# Designing a minibinder against ribosyldihydronicotinamide dehydrogenase

Ribosyldihydronicotinamide dehydrogenase [quinone] is a flavin enzyme that reduces quinones. The site of interest here consists of a β-strand, a nearby helix and the residues around them.

Target sequence: MPGKNVLIVYAHQEPKSMNGSLKNIAVDVLQKQGCSIIISDLYSMNFNAAATRNDITGELCNPQHFRYGAETMEAFKKGVLCEDILKEQEKVKVADLIIFQFPLYWYSFPAIMKGWIDRVFVQGFAFDFPGCYDTGLLKDKLALLSFTTGGTEEMFSKDGMRGDIRMA

Starting design, a 64-residue minibinder: MYVVFYLVRGDRLPLRARIRKDEGSDESAVLAAAARVLRRVVDILRSGSSSSSSRSIDIDLDSN

Predicted structure:
Amino acid sequence: MPGKNVLIVYAHQEPKSMNGSLKNIAVDVLQKQGCSIIISDLYSMNFNAAATRNDITGELCNPQHFRYGAETMEAFKKGVLCEDILKEQEKVKVADLIIFQFPLYWYSFPAIMKGWIDRVFVQGFAFDFPGCYDTGLLKDKLALLSFTTGGTEEMFSKDGMRGDIRMA
Amino acid sequence: MYVVFYLVRGDRLPLRARIRKDEGSDESAVLAAAARVLRRVVDILRSGSSSSSSRSIDIDLDSN
Repeated sequence: MPGKNVLIVYAHQEPKSMNGSLKNIAVDVLQKQGCSIIISDLYSMNFNAAATRNDITGELCNPQHFRYGAETMEAFKKGVLCEDILKEQEKVKVADLIIFQFPLYWYSFPAIMKGWIDRVFVQGFAFDFPGCYDTGLLKDKLALLSFTTGGTEEMFSKDGMRGDIRMA
Repeated sequence: MYVVFYLVRGDRLPLRARIRKDEGSDESAVLAAAARVLRRVVDILRSGSSSSSSRSIDIDLDSN
């Protein structure tokens, strides 16, 4: 009956934080609804947030001028992306819903979560054209941005969603 | 303090929700409200409906 798969990408250092509690209530609710859940606890994983040439294990297409987006797109097609990226991509591939659980600091994702997005959402996998996520794997998936903010109502009502909108 | 939810599919936003918590509010009330939002998210996930509509949920936990 349920058969839905959920990936939670979670970024908070303190398990007793509101973000930790929100992650735990999400697991509880989703399990009671019959969903299968996988969690990428980025800080516990010591997830590498830096998008570098080392993300590619094979030969570069243009070793004379490194272009991360183009090189990772080709590496994805060839199946030669770094293993940690491939593992996360498999979690994304099977998920029907992806939940991003994080504190909003400086109107954006925490650096570790942004790095996960940079390294995992490779062109050809997550999107076909830069900045257009309605044409890739993610077009058919639901994404839930679940975040805490200490901002004022003014900050929220004006451009509190600007960072999230850009990333969506 | 706010807890904010945006549910996104492609370029659409089927649901957004906001929970406001004052310092005096109980954390368990925030989590109960979040659970209600998450159950709505699951309903949307199961329906598979192409959503041309969006929903907005605002929950204010002020002890007014």

Every structure and outcome described here is computed, and none has been measured in an experiment.

The binder's first strand pairs with the target strand running from Leu142 to Thr149, making backbone hydrogen bonds through binder residues 2, 4, 6 and 8. The binder's helix lies against the target helix spanning Met18 to Gln33. Each variant is made from the best design so far and compared with it.

## V42Y

Val42, in the binder's helix, touches only target Gln33. With the tyrosine in place, binding is expected to increase, and V42Y becomes the best design so far.

Tyr42 reaches target Leu30 and Cys35 as well as Gln33, and hydrogen bonds to the Gln33 backbone. Binder Arg46 gives up its own contacts with Gln33. The ring probably pays for that loss by covering nonpolar surface that valine cannot reach.

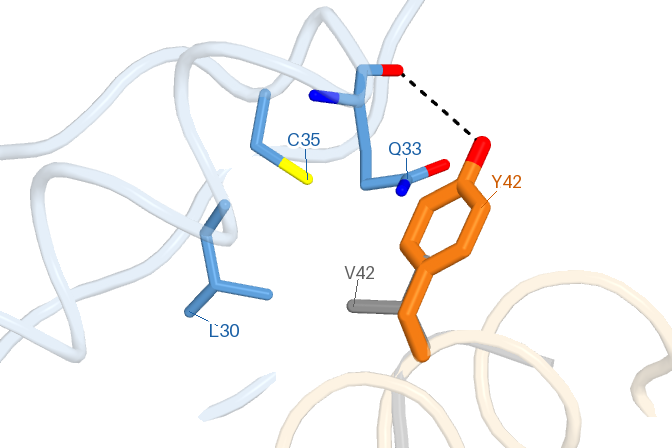
V42Y beside target Leu30, Gln33 and Cys35, with the old side chain in gray, the new one in orange and target residues in blue. These views use one predicted model apiece and draw its polar contacts as dashes; the text goes by what most predictions agree on, which may be fewer bonds.

## V4I/V41M

Binder Val4 pairs with target Phe147 and rests against its side chain, while Val41 in the binder's helix touches target Leu144. With V4I/V41M, the predicted hold on the target loosens, and the pair is dropped.

Ile4 keeps valine's contacts, but Met41 only grazes Leu144, and binder Tyr6, Leu7 and Leu38 each lose a contact. The larger side chains may disturb the fit, though neither can be blamed individually.

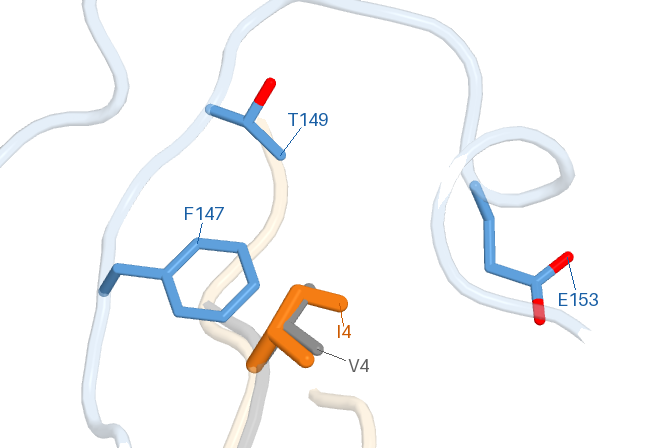
V4I with target Phe147, Thr149 and Glu153.

## V4A/L45K

This variant shrinks Val4, beside target Phe147, and puts a charge in place of binder Leu45, which nestles among target Lys4, Asp96, Leu97 and Leu142. Its modelled grip is looser than before, so neither substitution is kept.

Ala4 retains the Phe147 contacts and adds target Phe156. Lys45 loses Asp96 rather than forming a salt bridge with it. A charge next to two leucines and another lysine is a plausible cost, but the alanine may also contribute.

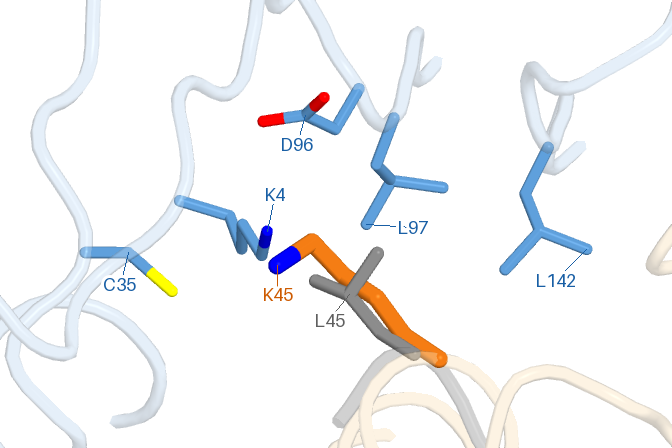
L45K among target Lys4, Cys35, Asp96, Leu97 and Leu142.

## L38N

Binder Leu38 lies against Ile25, Ala26 and Val29 on the target helix. The L38N variant's predicted affinity is about the same, and the design keeps its leucine.

Asn38 still touches Ala26 and Val29, while binder Leu31 picks up Ile25 and binder Arg39 reaches Val29. These shifts may offset what is lost, including the Tyr42 hydrogen bond, and explain why a polar residue is tolerated.

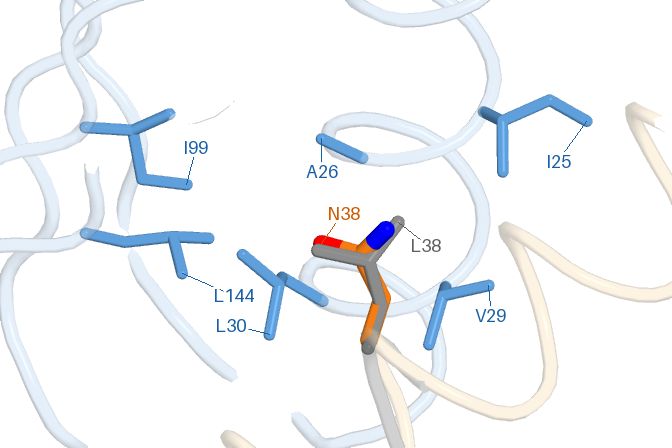
L38N with target Ile25, Ala26, Val29, Leu30, Ile99 and Leu144.

## L7T

Leu7, on the binder's strand, sits against target Leu142 and Leu144. With threonine here, binding is expected to decrease, so Leu7 stays.

Thr7 only brushes target residues 142 to 144. Threonine generally suits strands, but it seems too short and polar to fill the space between these leucines, even with binder Ile44 now touching Leu142.

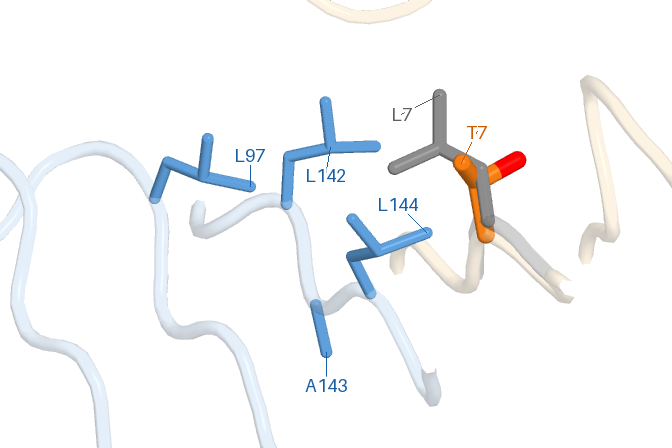
L7T near target Leu97, Leu142, Ala143 and Leu144.

## V30N

Val30 in the binder's helix has a single partner, target Met18. With V30N, the computed hold loosens sharply, and the substitution is discarded.

Asn30 makes little contact with Met18. Binder Glu27 also loses Met18, and binder Leu31 loses target Leu22. Asparagine is polar and a poor helix former, so it may unsettle this whole stretch of the interface.

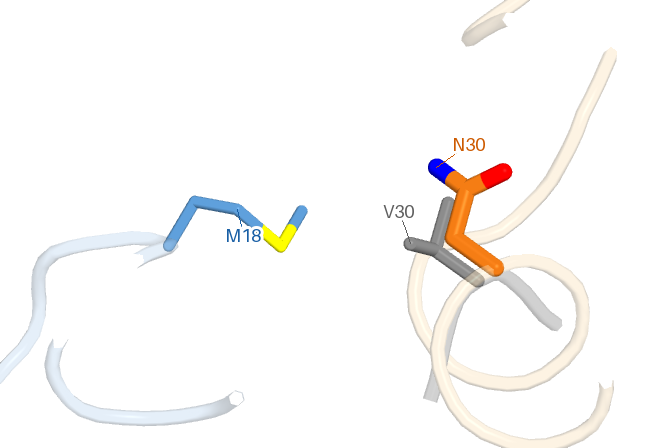
V30N next to target Met18.

## Y2K/E27S

Binder Tyr2 pairs with the target Thr149 backbone and touches Gly151. Binder Glu27 leans on target Met18 and hydrogen bonds to Ser21. The Y2K/E27S variant's predicted grip is looser, and both original residues remain.

Lys2 keeps the backbone bond and trades Gly151 for a salt bridge with target Glu153. Ser27 loses the Ser21 bond and scarcely reaches Met18. The new charge pair apparently cannot cover the combined losses, whose shares are unknown.

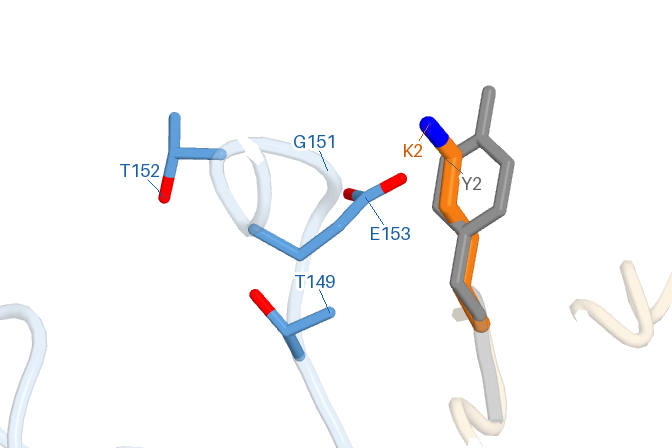
Y2K with target Thr149, Gly151, Thr152 and Glu153.

## Y6F

Binder Tyr6 pairs with target Leu145 and touches both that side chain and Phe147. Predicted affinity is essentially maintained with Y6F, which is not carried forward.

Phe6 keeps the backbone bond and Phe147, exchanging side-chain contact with Leu145 for target Phe156 and Met161. The hydroxyl appears dispensable on this nonpolar surface.

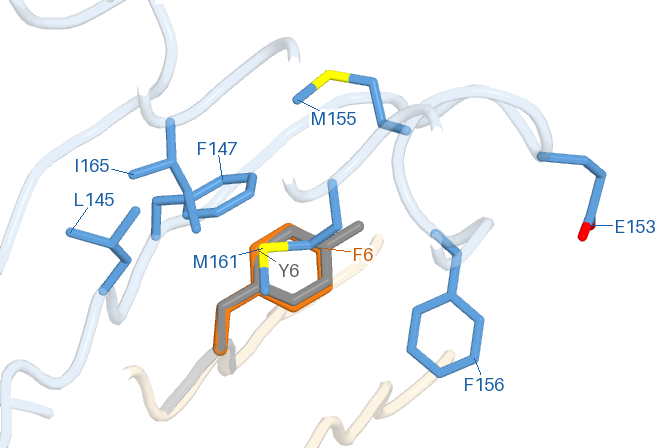
Y6F among target residues including Leu145, Phe147, Phe156 and Met161.

## Y2N/A34M

Here asparagine replaces Tyr2, by target Thr149 and Gly151, and methionine replaces binder Ala34, which lies almost out of reach of target Leu22 and Ile25. Binding is expected to fall steeply, and the pair is set aside.

Asn2 keeps only the backbone bond. Met34 does reach Leu22 and Ile25, but binder Leu38 loses Ile25, and binder Val37 replaces Val41 against target Leu144. The methionine may be shifting the helix, the missing ring may matter, or both.

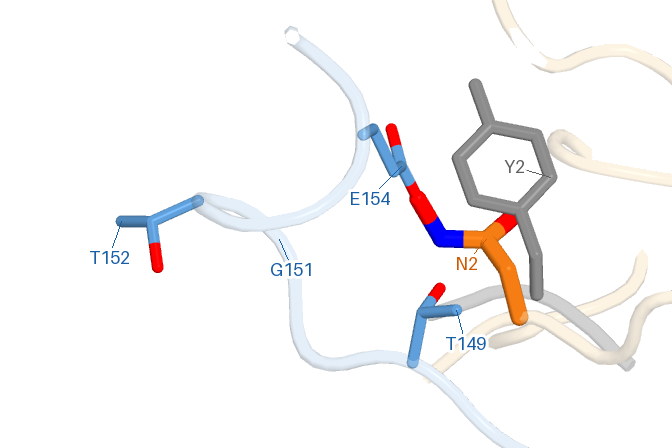
Y2N near target Thr149, Gly151, Thr152 and Glu154.

## M1G/V4D

Binder Met1 touches target Met18, and Val4 pairs with and rests on target Phe147. With M1G/V4D, the modelled hold tightens. Both substitutions join V42Y in the best design so far.

Gly1 leaves Met18 and skims target residues 149 to 151, while Asp4 keeps both of valine's interactions with Phe147. These contacts do not explain the gain, and neither substitution is tested alone.

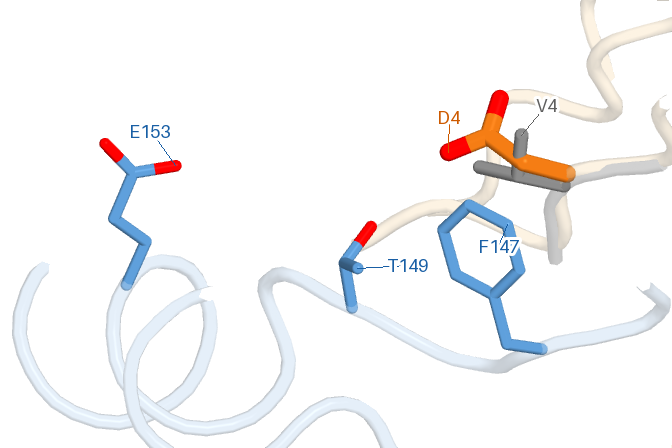
V4D with target Phe147, Thr149 and Glu153.

## F5Y

Phe5, on the binder's strand, covers target Leu144 and Ser146. The F5Y variant's predicted grip is about as tight as before, so phenylalanine stays.

Tyr5 touches the same two residues. The ring presumably does the work, with the hydroxyl finding no steady partner on the target.

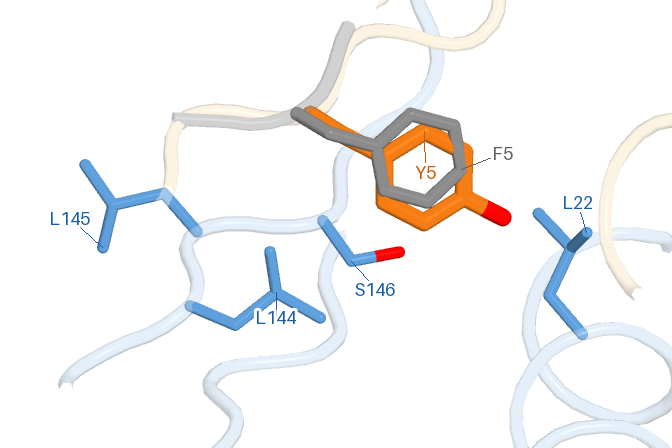
F5Y with target Leu22, Leu144, Leu145 and Ser146.

## L45Q

Glutamine now takes the place of binder Leu45 among target Lys4, Asp96, Leu97 and Leu142. Computed affinity decreases, and the leucine is retained.

Like lysine earlier, Gln45 loses Asp96 and keeps the other three neighbors. This time the substitution is alone and uncharged, suggesting that the spot prefers leucine's branched, nonpolar shape to a polar side chain.

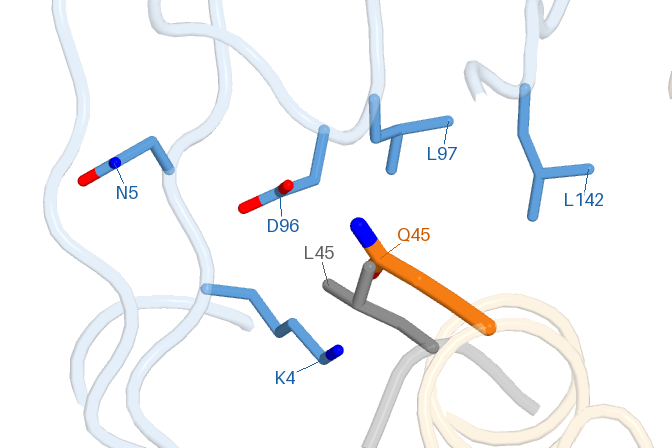
L45Q among target Lys4, Asn5, Asp96, Leu97 and Leu142.

## Y42K/I44L

Binder Tyr42 spans target Leu30, Gln33 and Cys35, while binder Ile44 has only a glancing contact with target Leu142. With both replaced, binding is expected to decrease, and neither change is kept.

Lys42 loses Cys35 and the hydrogen bond to the Gln33 backbone. Leu44 remains as peripheral as isoleucine. Losing the ring is the likelier cause, given the earlier gain from V42Y, though this pair does not isolate it.

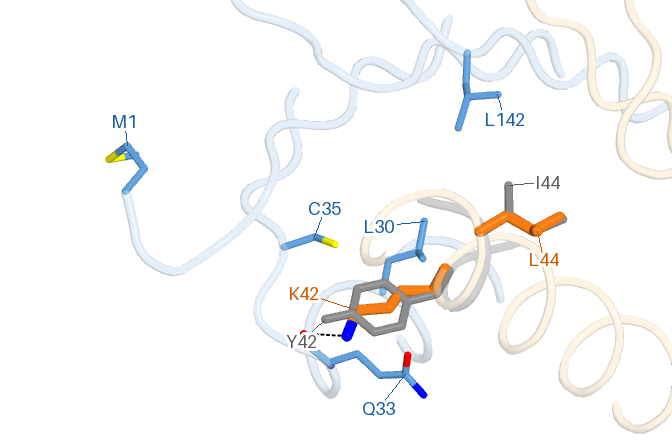
Y42K/I44L with target Met1, Leu30, Gln33, Cys35 and Leu142.

## D11K/E23R

Both positions lie in binder loops. Asp11 makes a backbone hydrogen bond to target Asp134, bringing two negative charges close, and Glu23 has no lasting target contact. With D11K/E23R, the predicted hold is about unchanged, so the pair is not adopted.

Lys11 forms a salt bridge with Asp134 in place of the backbone bond, and Arg23 stays clear of the target. A charge pair on a loop may be worth little if water competes for it.

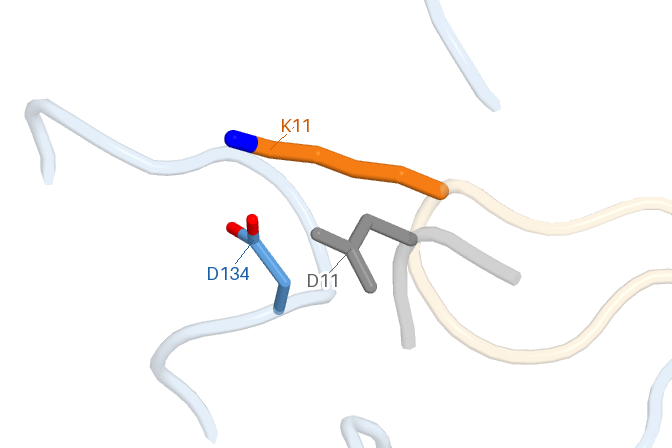
D11K beside target Asp134.

## V8Y

Binder Val8 pairs with target Ala143 and touches its side chain. The V8Y variant's modelled grip is neither clearly tighter nor looser, and valine remains.

Tyr8 preserves the backbone bond while its ring reaches target Leu145 and Ile165 instead. Backbone pairing may matter more here than side-chain size.

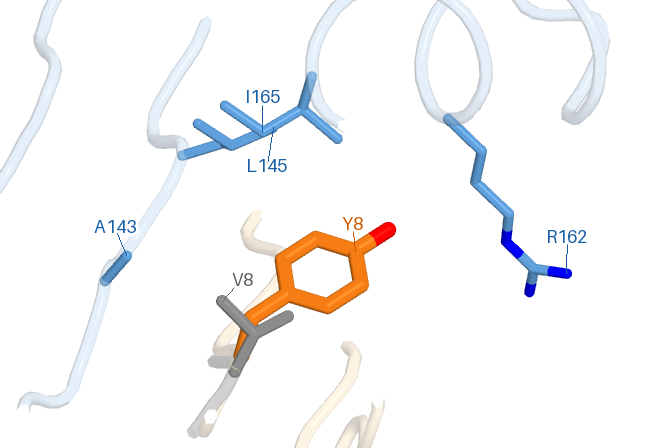
V8Y with target Ala143, Leu145, Arg162 and Ile165.

## V30I

This substitution adds one carbon to binder Val30, the neighbor of target Met18. Predicted affinity is roughly maintained, and the design keeps Val30.

Ile30 sits against Met18 as valine does. Set beside V30N, this suggests that nonpolar character matters here and a little extra bulk does not.

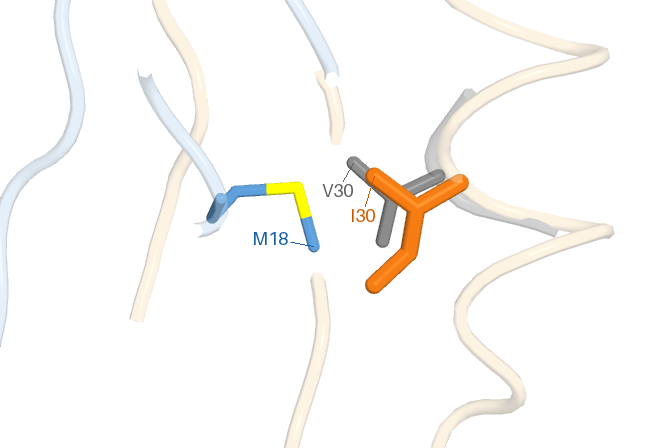
V30I next to target Met18.

## The resulting design

The best design overall carries M1G/V4D/V42Y. It is predicted to bind far better than the starting design, and its interface is modelled with confidence.

Final sequence: GYVDFYLVRGDRLPLRARIRKDEGSDESAVLAAAARVLRRVYDILRSGSSSSSSRSIDIDLDSN

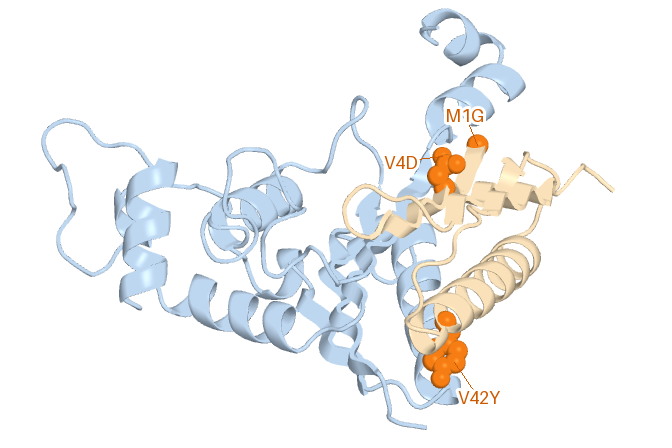
The final complex, with the target in pale blue, the binder in pale orange and side chains that differ from the start as orange spheres.

## What this target wants from a binder

The predictions favor a binder strand whose positions 2, 4, 6 and 8 pair with the backbone of target Thr149, Phe147, Leu145 and Ala143. Leucine at binder position 7 covers target Leu142 and Leu144, and either phenylalanine or tyrosine serves at 5 and 6. Position 8 accepts valine or tyrosine. Gly1 and Asp4 are favored as a pair, for reasons the contacts leave unclear.

On the binder's helix, the predictions favor valine or isoleucine at 30 against target Met18, tyrosine at 42 over target Leu30, Gln33 and Cys35, and leucine at 45 beside target Leu97 and Leu142. Position 38 is more forgiving and tolerates asparagine.

The clearest things to avoid are polar replacements at binder positions 7, 30 and 45. Replacing Tyr2, shortening Glu27 and placing methionine at 34 or 41 also look risky, although each appears only in a double substitution. Neither variant that adds a salt bridge improves predicted binding, so preserving backbone pairing and close nonpolar fit looks the safer priority.